The target was a GrdX family protein from Catonella.

Target sequence: MKKKEVLIVTNNPLVKEKIGDSYNIDFIDGGIQDVMEKLRDMIHKGSKLLTHPLSGSVKPGQTPYKSVMIHVVEGNVDADSLLMIEDAIDNCKKFVKRVDEFREGTDEDKRFIDFTLISSGIESFEALK

Starting minibinder sequence: SKEILISALEQLLKMVDEGDHDIMDMARVLRKYHEEVEKSGYDNEAFKPVIRAFQKAFASGEEPTKEEVPKMKKKLKQALKHVRSQ

Structure prediction before any mutation:
């Protein structure tokens, strides 16, 4: 799998700033749901998730930021990717119903957390090749 | 600067050891440490193991588990030793 076949779909401006020179970025000006819907559209065209859209927790609704790495390819729908993205969308609907206020002054910290999570996924991807 | 790196790592170690700190407060200290690493040109390889040790707590947004705390402390102590030896 070549680096140019990899796309990071993100609404996190820090990820665009720090990683955009190294990886293709699809920057989504919107919320987590907009990121997930973009990923679902790509998966229906045959693209395959490289990182988990929920980051292993049902509580990522504590942050407005999401970054996901996807292998851009056309073809048959990948069943595992489809299952993961539909589960992630269902979980995001639960978080949207909770109109919770984020703690003031933590936006940069939340951007950083998301950046560290996607950076770990990138390191794992690069270590495999 | 080296002193800023040491101060941030010592603060993180104290916070993890005390165990009564919000994960977002730890993320703030870690973000400032990362920014200083980037500015100063210090060896980023000492930083990555620290970040990895915090990732599960960051992903969940919850306090580190009893199993995570020893790993976090170990990586913080290793990073301190590395920075102090520079």
């Amino acid at each position: 799998m070549k680096k140019k076949e990899v796309l990071i779909v993100t609404n996190n401006p820090l990820v665009k700033e720090k990683i955009g020179d190294s990886y293709n970025i699809d920057f989504i000006d919107g919320g987590i749901q907009d990121v997930m819907e973009k990923l679902r559209d790509m998966i229906h065209k045959g693209s395959k998730l490289l990182t988990h859209p929920l980051s292993g927790s049902v509580k990522p609704g504590q942050t407005p930021y999401k970054s996901v790495m996807i292998h851009v390819v056309e073809g048959n729908v990948d069943a595992d990717s489809l299952l993961m993205i539909e589960d992630a969308i269902d979980n995001c609907k639960k978080f949207v119903k909770r109109v919770d206020e984020f703690r003031e002054g933590t936006d940069e910290d939340k951007r950083f957390i998301d950046f560290t999570l996607i950076s770990s996924g990138i390191e794992s991807f690069e270590a495999l090749k | 600067s080296k002193e800023i790196l040491i101060s941030a790592l010592e603060q993180l170690l104290k916070m993890v050891d005390e165990g009564d700190h919000d994960i977002m407060d730890m993320a703030r200290v870690l973000r400032k440490y990362h920014e200083e690493v980037e500015k100063s040109g210090y060896d980023n390889e000492a930083f990555k193991p620290v970040i990895r040790a915090f990732q599960k707590a960051f992903a969940s947004g919850e306090e580190p588990t009893k199993e995570e705390v020893p790993k976090m402390k170990k990586k913080l102590k290793q990073a301190l030793k590395h920075v102090r030896s520079q």

All structures and outcomes described here were computed rather than measured, and real binding may differ.

The first mutant changed binder Glu62 to Phe. This loop glutamate had rested against target Lys59 and formed a salt bridge with it. Modelled in complex with the target, the mutant seemed a weaker binder than the starting design, which remained the current lead. Phe62 lay against target Val58 and Gln62 instead, and these contacts apparently did not make up for the lost charge pair.

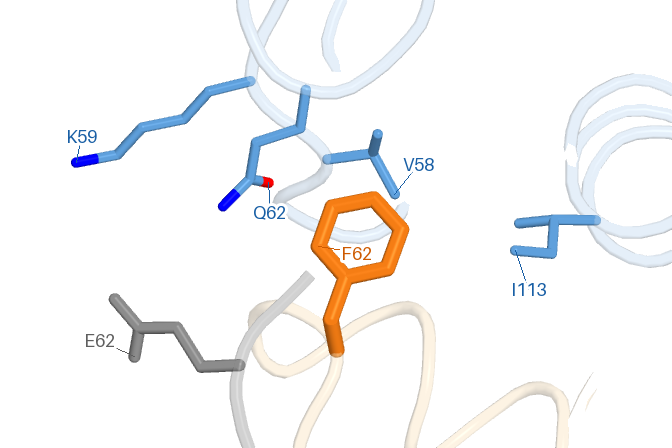
Binder Glu62 to Phe near target Val58, Lys59 and Gln62, with the old side chain in gray, the new one in orange and target residues in blue. Throughout, dashed lines are the polar contacts of just the one model drawn; some don't hold up in repeat predictions, and the text doesn't count them.

In helix 3 of the binder, Lys48, which had formed a salt bridge with target Glu123, was changed to Glu. The prediction made this a loss for binding relative to the current lead. The mutation put two negative charges close together, so attraction had probably given way to repulsion.

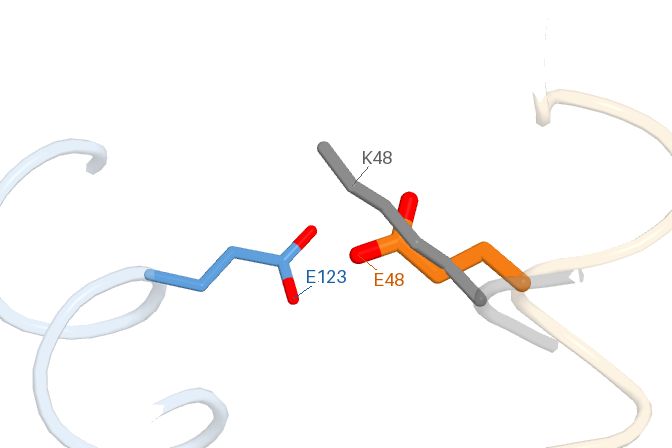
Binder Lys48 to Glu beside target Glu123.

The next mutant combined Ile23 to Leu in binder helix 2 with Gly61 to Tyr in a loop. Neither original residue had kept up a contact with the target. The computed verdict was an improved binder, and this became the current lead. Leu23 still made no consistent contact, whereas Tyr61 settled against target Gln62, Thr63 and Ile113. The ring plausibly covered surface that glycine could not reach, although neither mutation was tried alone.

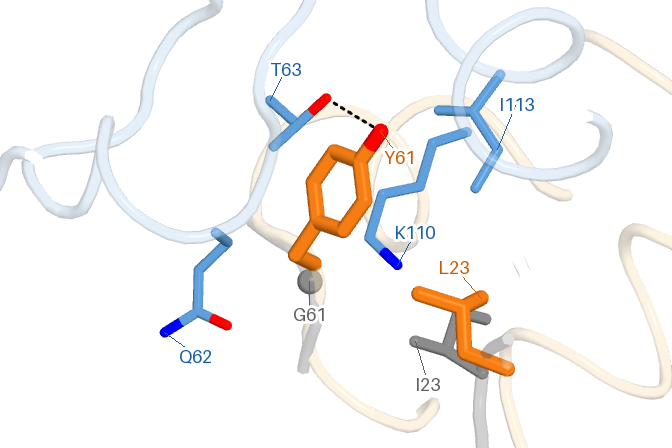
Binder Gly61 to Tyr and Ile23 to Leu, with target Gln62, Thr63, Lys110 and Ile113.

Arg28 to Ser shortened a residue in binder helix 2 that had hydrogen-bonded to the backbone of target Gly105 and lain against target Asp109 in a salt bridge. This yielded a binder predicted to grip about as firmly as the current lead, and it was not kept. Ser28 only grazed Asp109, and the bridge from binder Asp25 to target Arg103 also disappeared. The contacts did not explain why these losses cost so little.

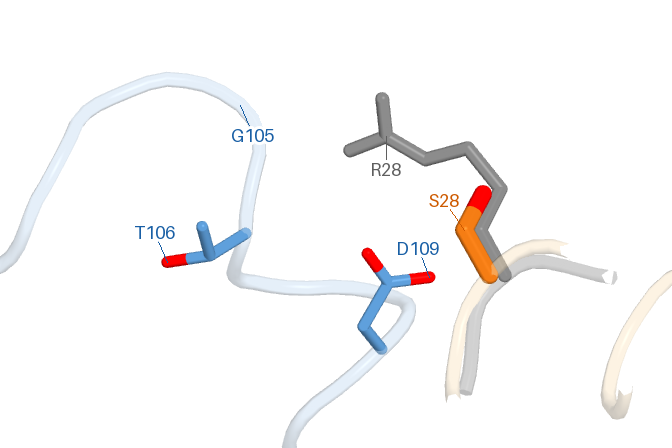
Binder Arg28 to Ser near target Gly105, Thr106 and Asp109.

Arg31 to Asn in binder helix 2 was paired with Arg52 to Asn in helix 3. Arg31 had formed salt bridges with target Glu108 and Asp109 and leaned on target Glu108 and Phe112, while Arg52 had just brushed target Glu123. Versus the current lead, the modelled mutant was probably an equally good binder, and the lead stood. Asn31 kept only the Phe112 contact, and Asn52 hydrogen-bonded to Glu123. Binder Tyr61 also reached target Lys110, while binder Asp25 lost its bridge to target Arg103. The gains may have offset the losses.

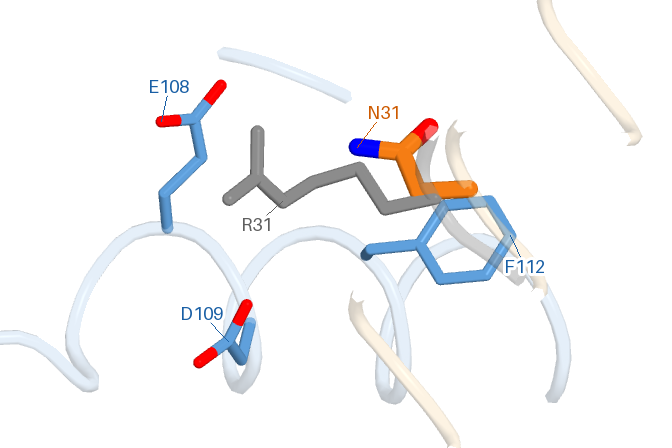
Binder Arg31 to Asn near target Glu108, Asp109 and Phe112.

Another mutant joined Met24 to Lys in binder helix 2 with Gln55 to Leu in helix 3. Met24 had nestled against target Thr106 and Ile113, and Gln55 had lightly touched target Leu117 and Ser120. In the model, the pair appeared to impair binding severely compared with the current lead. The binder could not be placed reliably on the target, so no new contacts could be read. A charge beside the hydrophobic Ile113 may have been costly, but the effect of Leu55 could not be separated out.

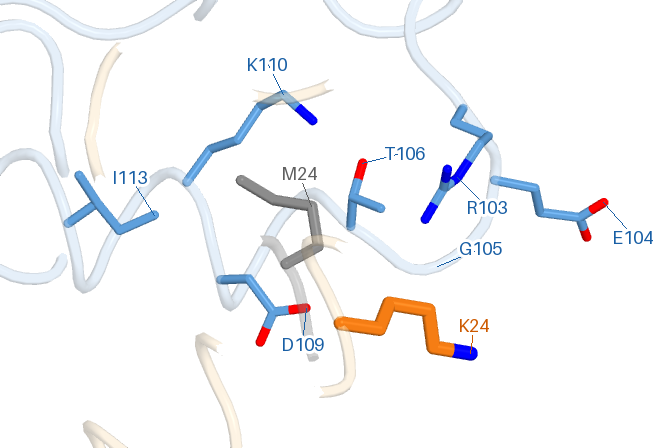
Binder Met24 to Lys, with target residues including Thr106, Lys110 and Ile113.

Binder Arg31 to Lys and Gln55 to Asn came next. The arginine had engaged target Glu108, Asp109 and Phe112, and the glutamine had skimmed target Leu117 and Ser120. Modelled with the target, this mutant seemed about as good a binder as the current lead and was not carried forward. Lys31 retained the Glu108 bridge and the Phe112 contact, while Asn55 met Leu117 and hydrogen-bonded to Ser120. Binder Ala59 and Tyr61 picked up target Leu117 and Lys110, respectively, and binder Asp25 lost its bridge to target Arg103. Both mutations preserved the side chain's chemistry, which probably made them easy to accommodate.

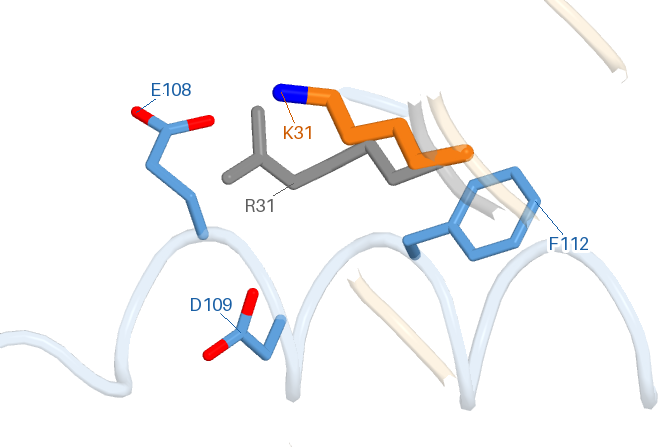
Binder Arg31 to Lys near target Glu108, Asp109 and Phe112.

His34 to Trp enlarged a ring in binder helix 2 that had sat against target Phe112 and Phe115. On the prediction, this counted as neutral for binding, and the current lead was unchanged. Trp34 touched both phenylalanines and extended to target Leu14 and Lys18. The site seemed to have room for a larger ring without rewarding it.

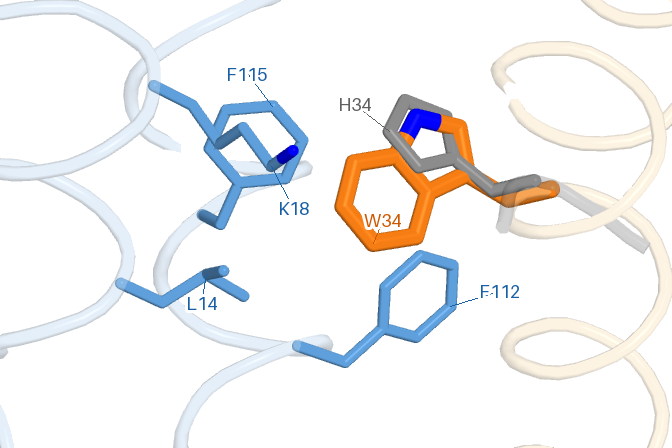
Binder His34 to Trp among target Leu14, Lys18, Phe112 and Phe115.

Met24 to Phe and Arg31 to Trp put two aromatic residues into binder helix 2. Met24 had contacted target Thr106 and Ile113, and Arg31 had contacted target Glu108, Asp109 and Phe112. The computed verdict against the current lead was a greatly impaired binder. No dependable arrangement of the complex emerged. Rigid rings may have fitted poorly where flexible chains had lain, though either mutation could have been responsible.

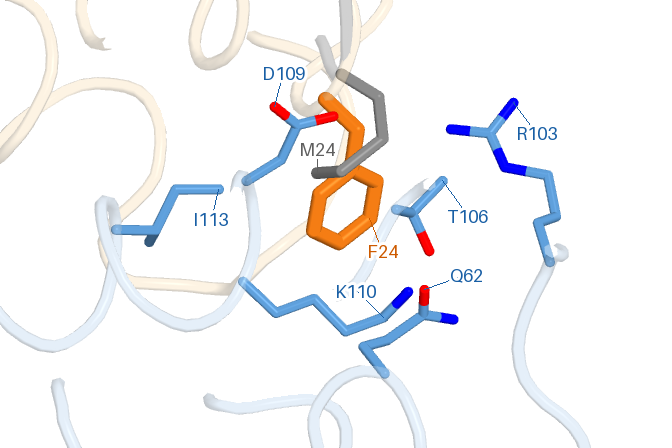
Binder Met24 to Phe, with target residues including Thr106, Lys110 and Ile113.

Phe58 to Glu replaced a ring in binder helix 3 that had rested on target Ile113. The resulting binder was expected to grip far less firmly than the current lead. Its position on the target was too uncertain to assign contacts. A carboxylate was probably a poor substitute for a phenyl ring on this hydrophobic surface.

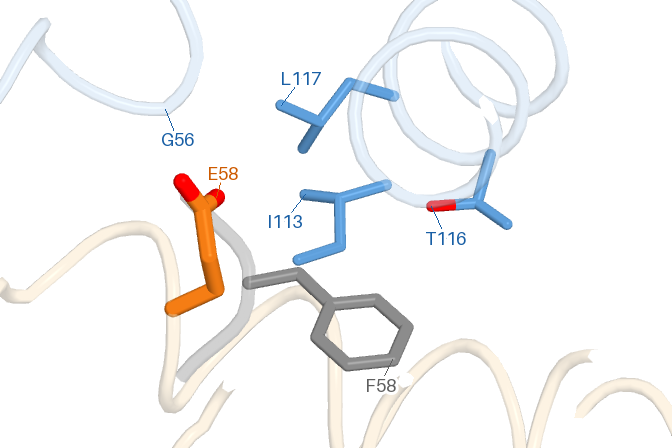
Binder Phe58 to Glu near target Ile113, Thr116 and Leu117.

Binder Arg31 to Phe was tried alone, replacing the side chain that had bridged to target Glu108 and Asp109 and touched target Phe112. Versus the current lead, this was predicted to be much the weaker binder. Phe31 still touched Glu108 and Phe112 but formed no salt bridges, and binder Asp25 lost its bridge to target Arg103. The Asn31 mutant had shed the same bridges with little net effect, so the likelier problem was a bulky nonpolar ring beside acidic residues.

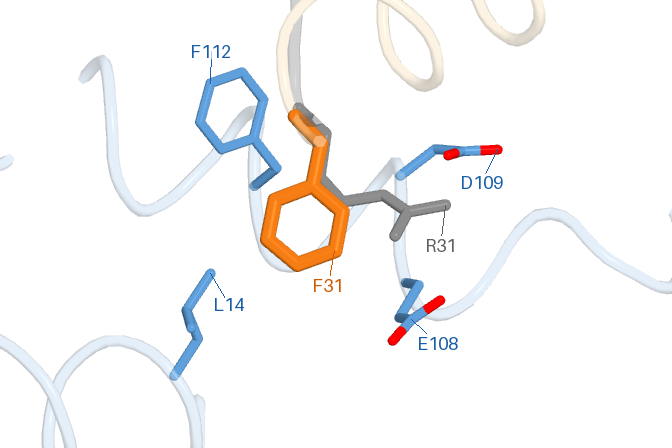
Binder Arg31 to Phe near target Leu14, Glu108, Asp109 and Phe112.

Leu30 to Ile in binder helix 2 was combined with Phe58 to Tyr. The original residues had lain against target Phe112 and Ile113, respectively. As modelled, the pair appeared to weaken binding relative to the current lead. Both new residues kept the same partners, so the contacts offered no explanation. The altered branching at position 30 or the added hydroxyl at position 58 might have spoiled the fit.

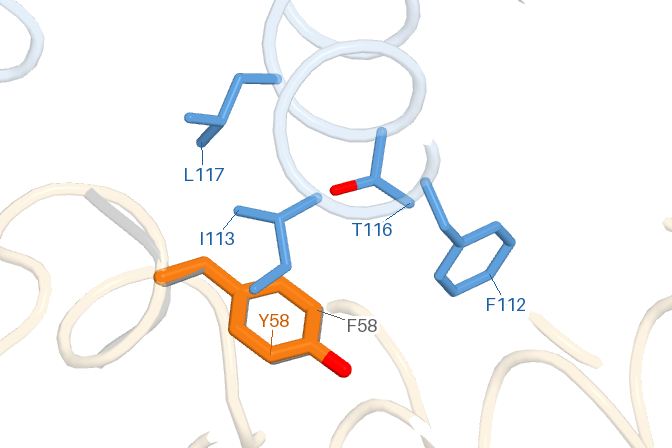
Binder Phe58 to Tyr near target Phe112, Ile113, Thr116 and Leu117.

Binder Arg28 to Leu was made together with Ile51 to Leu. Arg28 had engaged target Gly105 and Asp109, while Ile51, in helix 3, had pressed against target Phe112 and Thr116. In the modelled complex, the mutant seemed a far weaker binder than the current lead. Leu28 touched Asp109 without any polar bonds, and Leu51 kept only Thr116. Since serine had been tolerated at position 28, losing arginine was unlikely to be the whole cause. A greasy group beside Asp109 or poorer packing at position 51 could have contributed.

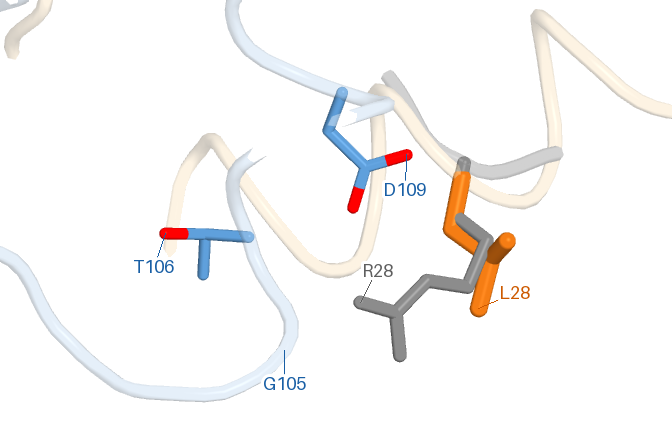
Binder Arg28 to Leu near target Gly105, Thr106 and Asp109.

Binder Ile51 to Val and Tyr61 to Gly trimmed two side chains. Ile51 had contacted target Phe112 and Thr116, and Tyr61 had covered target Gln62, Thr63 and Ile113. The prediction marked this mutant as a loser against the current lead. Val51 retained only Thr116, and Gly61 scarcely reached target Lys59 and Gln62. Binder Leu23 gained target Gln62 and Ile113, and binder Gln55 gained target Ser57, but binder Phe58 left Ile113 and binder Glu62 lost its bridge to Lys59. This suggested that Tyr61 helped seat the loop, although Val51 may have shared the blame.

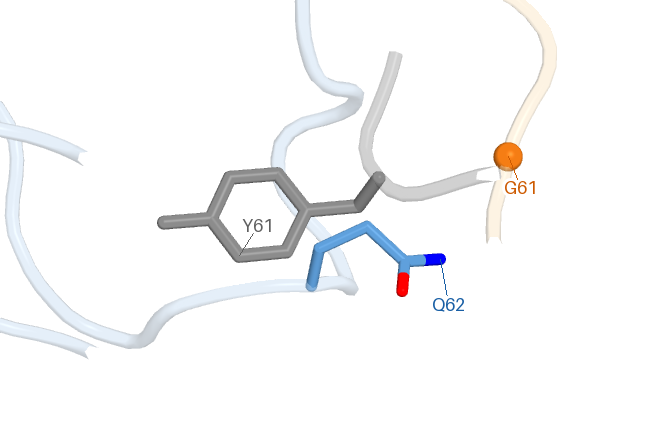
Binder Tyr61 to Gly near target Gln62, with the old binder laid onto the new pose.

Binder Phe58 to Met exchanged the ring on target Ile113 for a flexible nonpolar chain. The computed verdict was a much poorer binder than the current lead. Met58 still touched Ile113, and binder Gln55 gained a hydrogen bond to target Ser120, so the contacts did not account for the drop. The site probably depended on the shape of phenylalanine as well as its hydrophobicity.

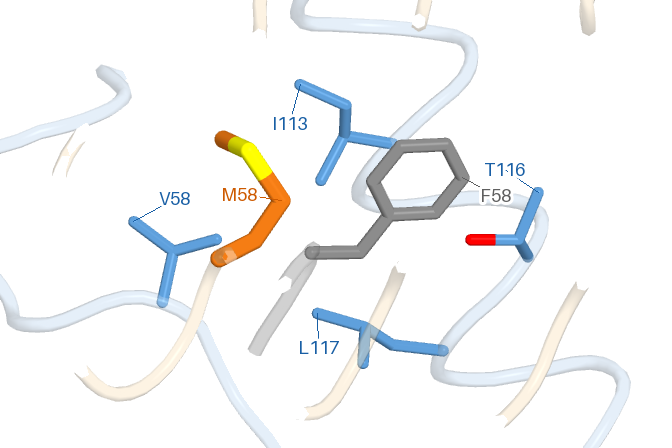
Binder Phe58 to Met near target Val58, Ile113, Thr116 and Leu117.

Tyr33 to Phe removed a hydroxyl from a residue in binder helix 2 that had made no lasting target contact. This yielded a binder predicted to grip more firmly than the current lead, which it replaced. Phe33 also stayed off the target, but binder Lys48 now lay against target Glu123, binder Gln55 hydrogen-bonded to target Ser120, and binder Tyr61 reached target Lys110. The benefit was presumably indirect, perhaps through a shift in how the binder's helices sat together.

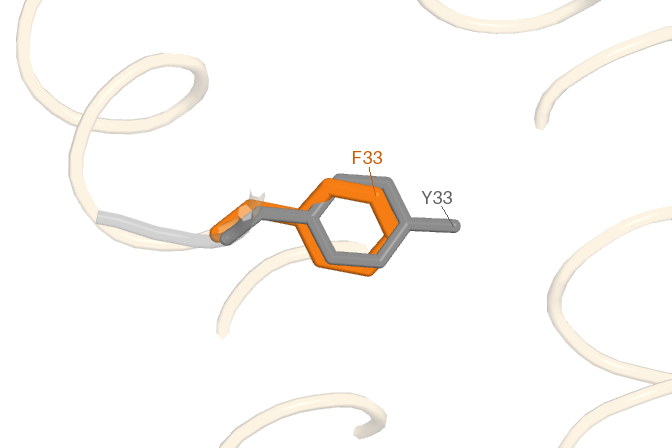
Binder Tyr33 to Phe, with no target residue close enough to be drawn.

Binder Arg31 to Lys was then paired with Glu62 to Asp. Arg31 had engaged target Glu108, Asp109 and Phe112, and Glu62 had bridged to target Lys59. Versus the current lead, the modelled mutant was probably the weaker binder, and it was dropped. Lys31 kept the Glu108 bridge and the Phe112 contact but lost Asp109, while Asp62 still paired with Lys59. Binder Phe58 gained target Thr116, and binder Lys48 parted from target Glu123. That lost salt bridge or the shorter reach of aspartate may have mattered, but neither mutation was isolated.

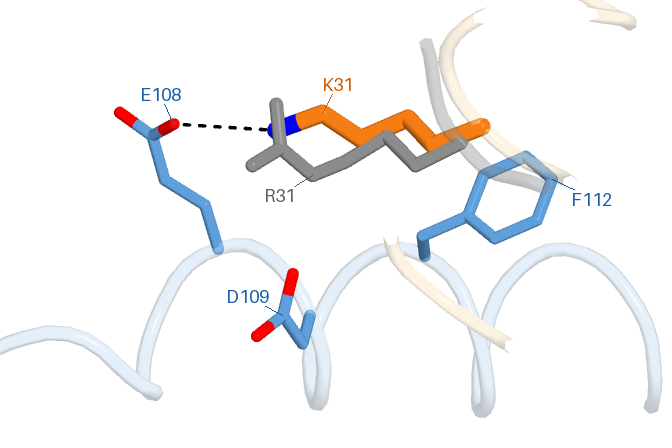
Binder Arg31 to Lys beside target Glu108, Asp109 and Phe112.

The best design overall carried Ile23 to Leu, Tyr33 to Phe and Gly61 to Tyr. It was predicted to bind far better than the starting design, with a confidently modelled interface.

Final minibinder sequence: SKEILISALEQLLKMVDEGDHDLMDMARVLRKFHEEVEKSGYDNEAFKPVIRAFQKAFASYEEPTKEEVPKMKKKLKQALKHVRSQ

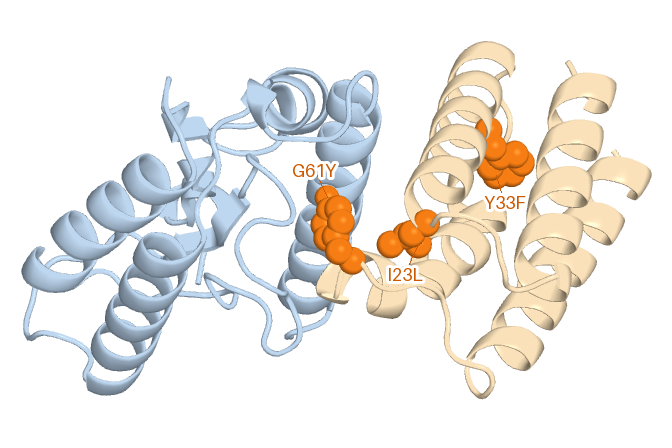
The whole final complex, with the target in pale blue, the binder in pale orange and side chains that differ from the start as orange spheres.

The predictions favored a binder that covered target Phe112, Ile113 and Thr116 with closely fitting nonpolar side chains, here binder Met24, Ala27, Leu30, Ile51 and Phe58. Phenylalanine was strongly preferred over methionine or glutamate at position 58, whereas position 34 accepted either histidine or tryptophan. The best design also had Tyr61, introduced with Leu23, lying across target Gln62 and Thr63, and Phe33 away from the interface.

Around this patch, the predictions favored complementary charges, notably binder Lys48 opposite target Glu123 and binder Glu62 opposite target Lys59. Binder positions 28 and 31, facing the target's acidic Glu108 and Asp109, suited polar side chains, though not necessarily arginine. The changes to avoid were an acid at position 48 or 58 and an aromatic ring at position 31 or 62. Replacing binder Met24 or Ile51 also looked risky, although that evidence came only from double mutants.